Nanobody mutations against the muscle M-line assembly protein unc-89

Target, unc-89 (possibly a single domain of it): MSRFQKAPAKPAVGKGAPEPAAKKEQGKGEAPVFDVCLPPKQEVVELSGVDFKVKIKGTQPIEVKWTFDGEPLDIDNNVNLEYEVDEDAGEYKLIITEASLDSDSGIYRCIAKNDYGEVFSECDLLLEEMPEHVKQALSEFNKK

Starting nanobody binder, numbered sequentially along the chain: EVQLVESGGGLVQAGGSLRLSCVASGIDLRYNVMAWYRQPPGNERDWVATIGNHREVYADSVKGRFTVSRDNAKNTLYLQMNSLEPEDTATYYCWDFKNFIWGQGTLVTVSS

All structures and binding outcomes here were estimated by computation, and none was measured.

In trial 1, Y31R+T50D was predicted to make the binder bind far worse than the starting design. Binder Y31, in CDR1, had packed against target E82, I95 and T97, while T50, in CDR2, had rested on target V134. The variant had no reliable pose, so its contacts could not be read. Placing a charge against a hydrophobic valine was a plausible cost, and the starting design was kept.

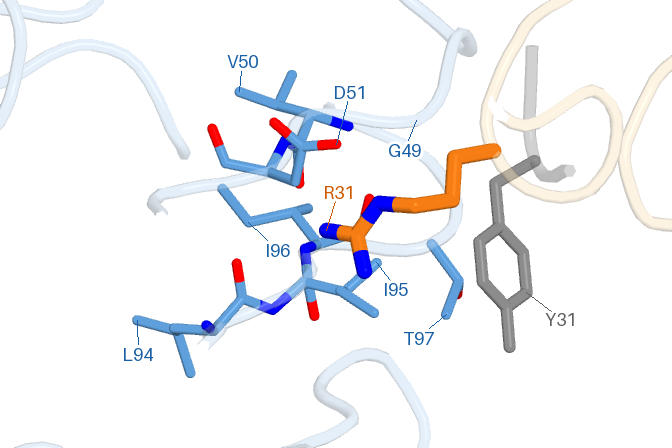
Y31R is shown with the variant laid onto the earlier design's pose, the old side chain gray, the new one orange and target residues, including G49, D51, I95 and T97, blue. Throughout, dashed lines are the polar contacts of just the one model drawn; some don't hold up in repeat predictions, and the text doesn't count them.

In trial 2, due to N99H+F100K, the modelled interaction was greatly reinforced. Both positions lay in CDR3, and residue 99 made no lasting target contact before or after. F100 had lain against target V45 and E128, whereas K100 formed a salt bridge with E128. A positive partner probably suited that exposed carboxylate better than a ring did, although the mutations were not tested apart. Both were carried forward in the best design so far.

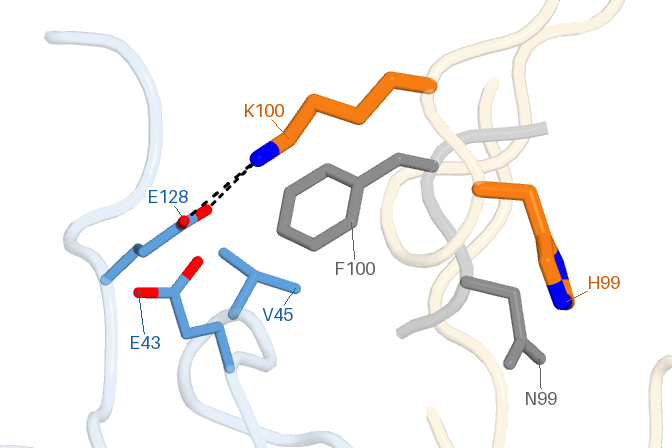
F100K and N99H are shown with target E43, V45 and E128.

In trial 3, the computed guess was that V57L+K100Y weakened binding. In CDR2, L57 kept the valine's contacts with A137 and L138 on the target's C-terminal helix and also reached F141. Y100 replaced the salt bridge to target E128 with a hydrogen bond. The extra hydrophobic contact may not have made up for the lost charge pairing, and neither mutation was kept.

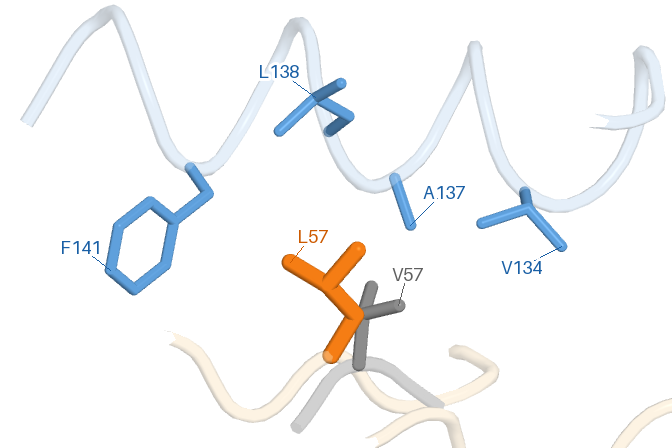
V57L is shown with target V134, A137, L138 and F141.

In trial 4, given Y31S+G52Y, the model expected greatly diminished binding. S31 preserved the backbone hydrogen bond to target G49 but lost the ring's packing on target D51 and I95. In CDR2, G52 had only grazed target L47, and Y52 pressed against L47, E98 and L138. Despite those added contacts, the ring may have crowded a space better left to glycine. The pair was discarded.

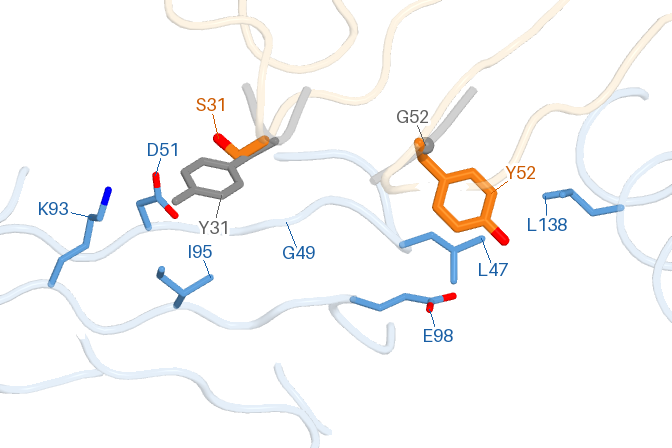
Y31S and G52Y are shown with target L47, G49, D51, I95, E98 and L138.

In trial 5, R55H+F97I+K100F was predicted to be highly detrimental to binding and was not kept. It removed the salt bridges from binder R55, in CDR2, to target E98 and from K100 to target E128. It also removed the CDR3 ring that had covered target V45, M130 and P131. No dependable pose emerged, and the damage could not be assigned to any one mutation.

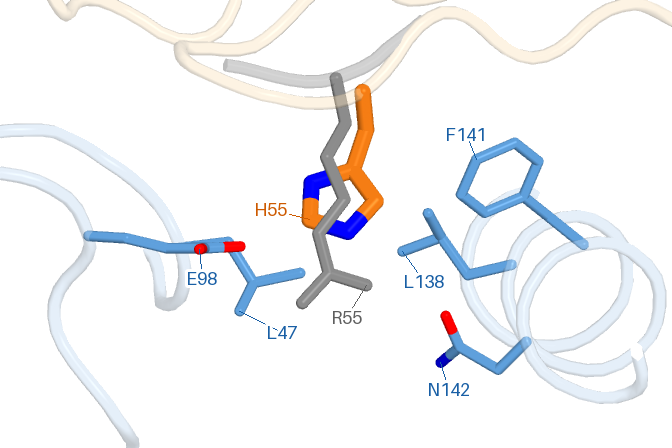
R55H is shown with target L47, E98, L138, F141 and N142.

In trial 6, V33A+F97Y made the binder bind better in the prediction. In CDR1, A33 gave up the valine's contacts with target V45 and M130, stayed against L47 and S48, and formed a backbone hydrogen bond with S48. Y97 covered the same target patch as F97. Binder N53 and R55 gained hydrogen bonds around target T97 and E98, so the smaller residue 33 may have let the loops settle more closely. Both mutations joined the best design so far.

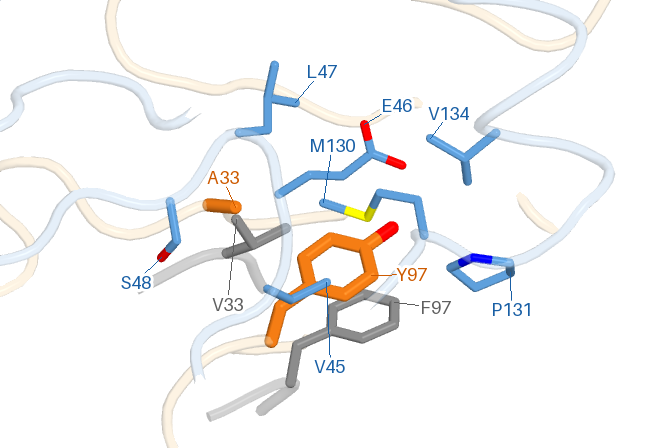
V33A and F97Y are shown with target V45, L47, S48, M130 and P131.

In trial 7, due to Y31T+R55K+Y58M, the modelled interaction was undermined. T31 touched only target G49, losing the tyrosine's hydrogen bonds and its packing on target E82, I95 and T97. K55 retained the salt bridge to target E98 but not the arginine's reach to L47, L138, F141 and N142, which suggested that arginine offered more than charge. Residue 58, in CDR2, only brushed target A137 in either form. None was kept.

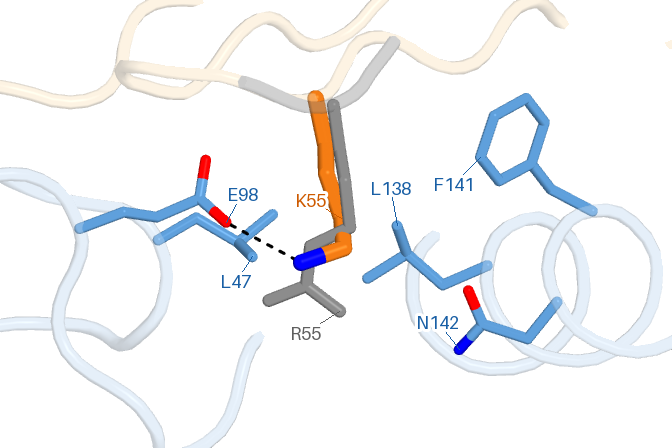
R55K is shown with target L47, E98, L138, F141 and N142.

In trial 8, the computed guess was that Y31V+Y58D+K98Y left binding about unchanged. V31 held the backbone hydrogen bond to target G49 and packed on G49 and D51, while D58 stayed at the margin. In CDR3, K98 had hardly met the target, but Y98 hydrogen-bonded to target Q42 and packed on V44. Those gains may have offset the loss of the ring at 31, or valine may simply have been adequate there. The best design so far stood.

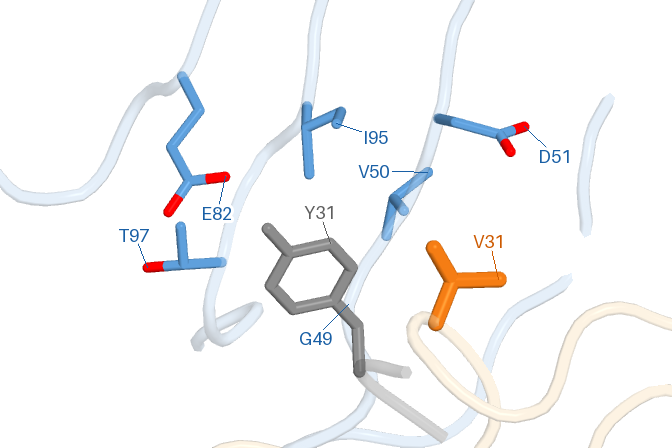
Y31V is shown with target G49, D51, E82, I95 and T97.

In trial 9, given D28S+L29I+V57I, the model expected improved binding. Binder residues 28 and 29 had no lasting target contact in either form. V57 had touched target A137, L138 and F141, whereas I57 lay on V134, A137 and L138, and binder T50 gained contact with target M130. Isoleucine probably fitted this hydrophobic helix face better, though indirect effects of the CDR1 mutations could not be excluded. All three entered the best design so far.

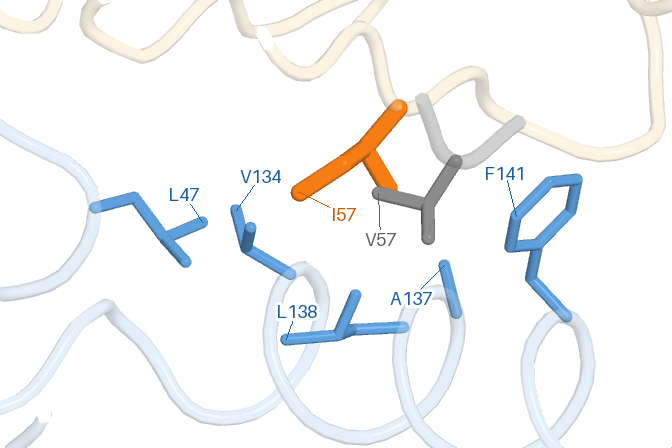
V57I is shown with target L47, V134, A137, L138 and F141.

In trial 10, R55K+I57D was strongly detrimental to predicted binding and was dropped. R55 had paired with target E98 and hydrogen-bonded to N142, and I57 had covered the target helix. The variant could not be placed with confidence. Since K55 had still yielded a pose in trial 7, the likelier cause was aspartate, whose charge would be costly to bury against target V134 and L138.

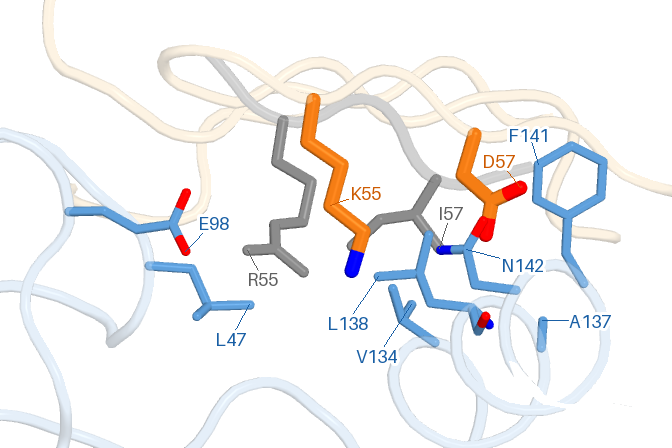
R55K and I57D are shown with target E98, V134, A137, L138 and N142.

In trial 11, I57T+Y58L+K100H was predicted to make the binder bind worse. The smaller, more polar T57 stayed on target A137 and L138 but lost V134, and L58 remained peripheral. H100, probably mostly uncharged, made no lasting contact in place of the salt bridge to target E128. Binder framework residue Y37 also lost its hydrogen bond to target H133. Any of these losses could have contributed, and the variant was set aside.

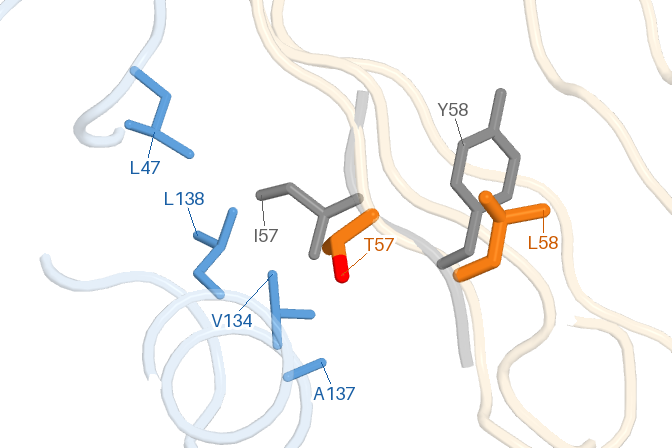
I57T and Y58L are shown with target L47, V134, A137 and L138.

In trial 12, due to A33H+Y97M, the modelled interaction was severely undermined. A33 had sat just within reach of target V45, S48 and M130, next to the patch covered by Y97. No trustworthy pose was found. Histidine may have been too bulky for that space, and flexible methionine a poor substitute for a flat ring. Neither was kept.

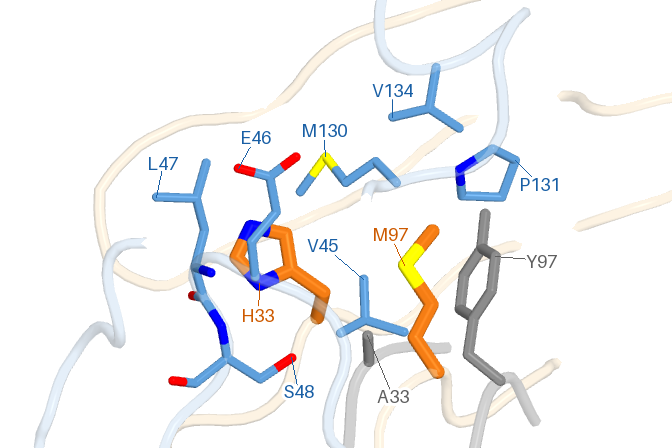
Y97M and A33H are shown with target V45, S48, M130 and P131.

In trial 13, the computed guess was that R55E+Y58F weakened binding. E55 packed on target L47, L138 and F141, but it lost the hydrogen bond to N142 and put a negative charge near E98, where there had been a salt bridge. The pose shifted, while F58 remained as marginal as Y58. Charge reversal was the likely cause, and the pair was not carried forward.

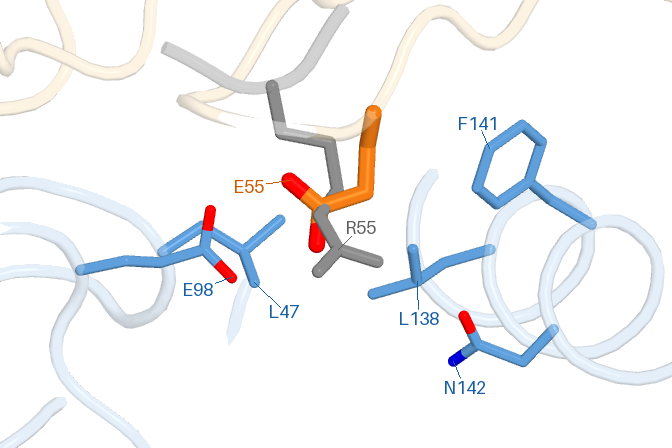
R55E is shown with target L47, E98, L138, F141 and N142.

In trial 14, given N53Y+I57Y, the model expected diminished binding. In CDR2, Y53 kept the backbone hydrogen bond to target L47 but traded the asparagine's hydrogen bond to the target T97 backbone for packing on that residue. Y57 spread over target L47, A137, L138 and F141 while losing V134. Broader coverage apparently did not mean a better fit, and the best design so far was retained.

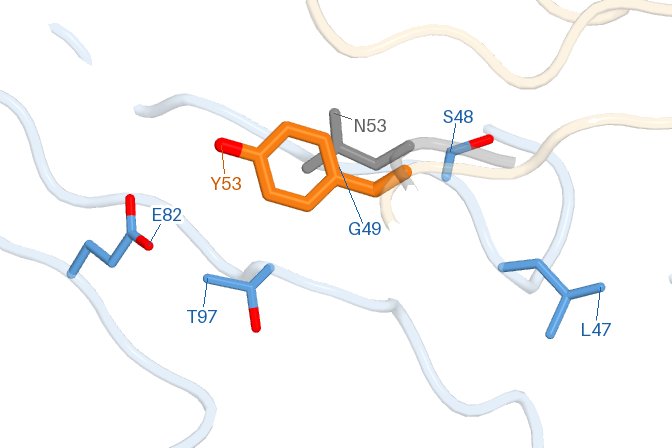
N53Y is shown with target L47, S48, G49, E82 and T97.

In trial 15, T50S+G52Q+I57L was predicted to be very detrimental to binding and was discarded. Without threonine's methyl group, S50 lost target M130 and scarcely reached V134, and L57 exchanged V134 for F141. Q52 packed on target L47, but neighbouring binder N53 lost its backbone hydrogen bond to that residue. Poorer coverage of target V134 and crowding at binder position 52 were both plausible causes.

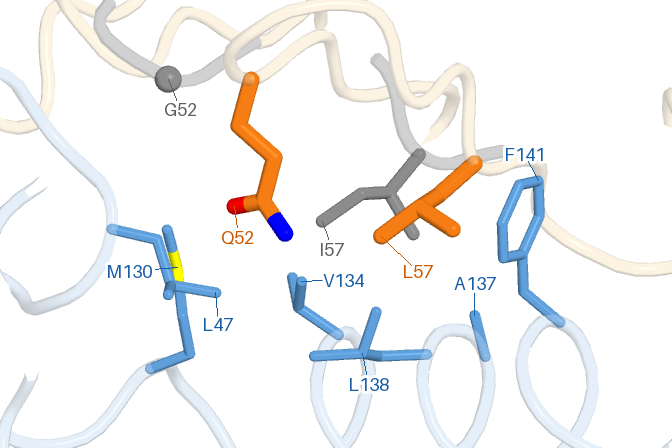
I57L and G52Q are shown with target L47, M130, V134, A137, L138 and F141.

In trial 16, N53G+H99I made no appreciable difference to predicted binding. G53 kept the backbone hydrogen bond to target L47, lost the contacts with G49 and T97, and gained a backbone hydrogen bond with E98. I99 stayed clear of the target. Binder K100 lost its salt bridge, while binder R30 gained salt bridges to target E82 and E84, so these changes may have balanced. The best design so far was unchanged.

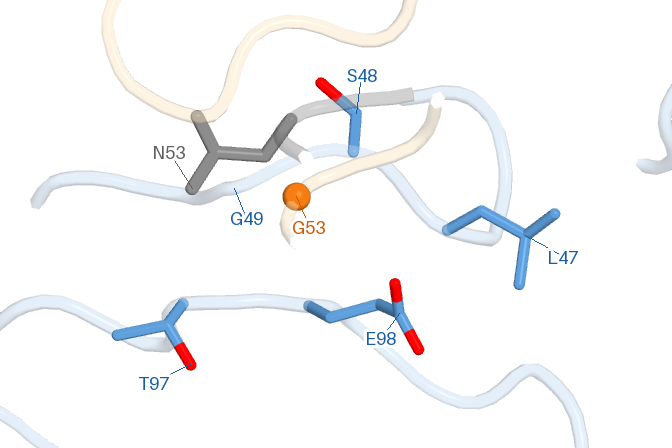
N53G is shown with target L47, S48, G49, T97 and E98.

In trial 17, due to N53D+Y97W, the modelled interaction was greatly undermined. D53 hydrogen-bonded to target T97 and E98 but lost the backbone bond to L47 and brought a negative charge to an already acidic area. W97 added target V134 to the tyrosine's contacts, while binder T50 lost target M130. Repulsion or an oversized ring may have been responsible, though the contacts did not explain so large a drop. Neither mutation was kept.

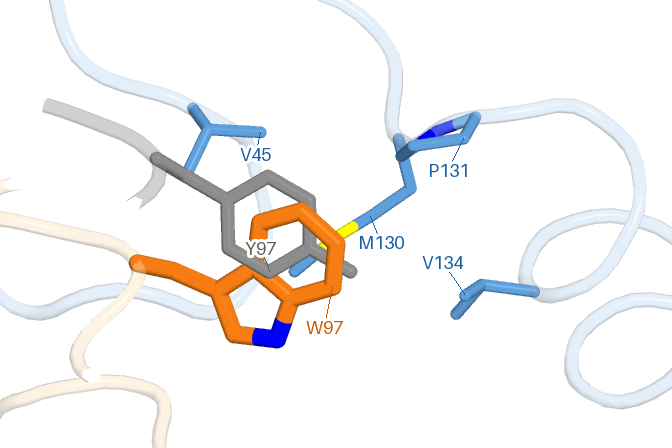
Y97W is shown with target V45, M130, P131 and V134.

In trial 18, the computed guess was that A33I+R55Y weakened binding sharply. I33 packed on target L47, S48 and M130, but binder T50 lost its hold on target M130 and V134, perhaps because the larger side chain pushed the surfaces apart. Y55 lay on target L47, L138 and F141, without the arginine's salt bridge to E98 or hydrogen bond to N142. This pair was also dropped.

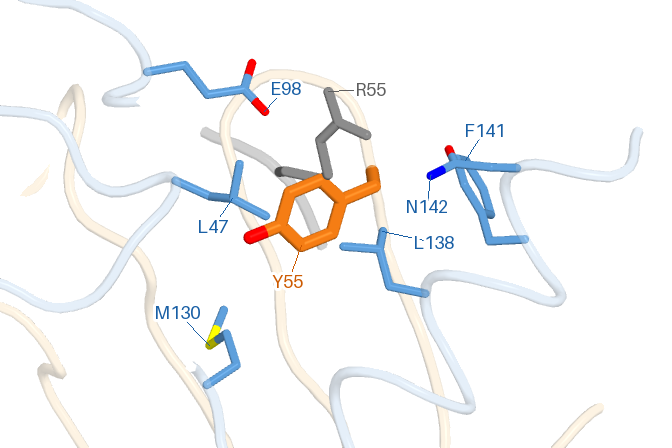
R55Y is shown with target L47, E98, M130, L138, F141 and N142.

The best design overall came from trial 9 and carried D28S+L29I+V33A+V57I+F97Y+N99H+F100K. It was predicted to bind far better than the starting design, with a confidently modelled interface.

Final nanobody: EVQLVESGGGLVQAGGSLRLSCVASGISIRYNAMAWYRQPPGNERDWVATIGNHREIYADSVKGRFTVSRDNAKNTLYLQMNSLEPEDTATYYCWDYKHKIWGQGTLVTVSS

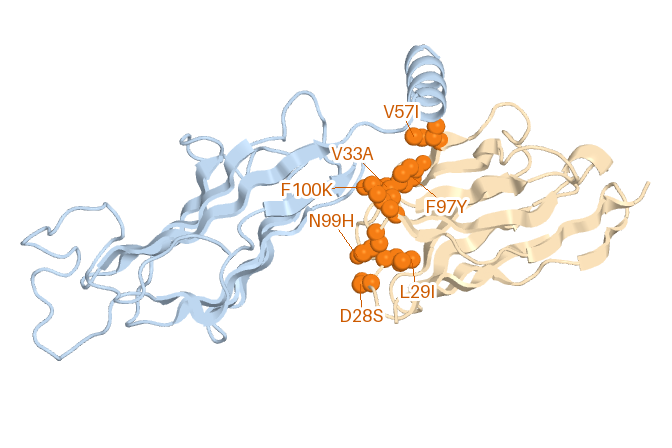
The whole final complex is shown with the target pale blue, the binder pale orange and the side chains that differ from the start as orange spheres.

The predictions favored a closely fitted hydrophobic centre with positive charges at its edges, although every trial combined mutations and so each preference remained an inference. Binder W47, T50 and I57 covered the target helix around V134, and Y37 hydrogen-bonded to target H133, with W47 and Y37 never varied. Position 97 favored tyrosine or phenylalanine over target V45, M130 and P131. At the edges, arginine at 55 paired with target E98 and reached N142, and lysine at 100 paired with target E128.

Along the target's L47 to G49 loop, the predictions favored alanine at binder position 33, glycine at 52, and backbone hydrogen bonds from 31 and 53. Tyrosine and asparagine suited those last two positions, with valine at 31 and glycine at 53 each tolerated in combination. Binder positions 28, 29, 58 and 99 made little or no direct contact. The changes to avoid, as modelled, were added bulk at 33 or 52, acidic residues at 50, 53, 55 or 57, small polar residues at 31, 50 or 57, and replacement of R55 or K100.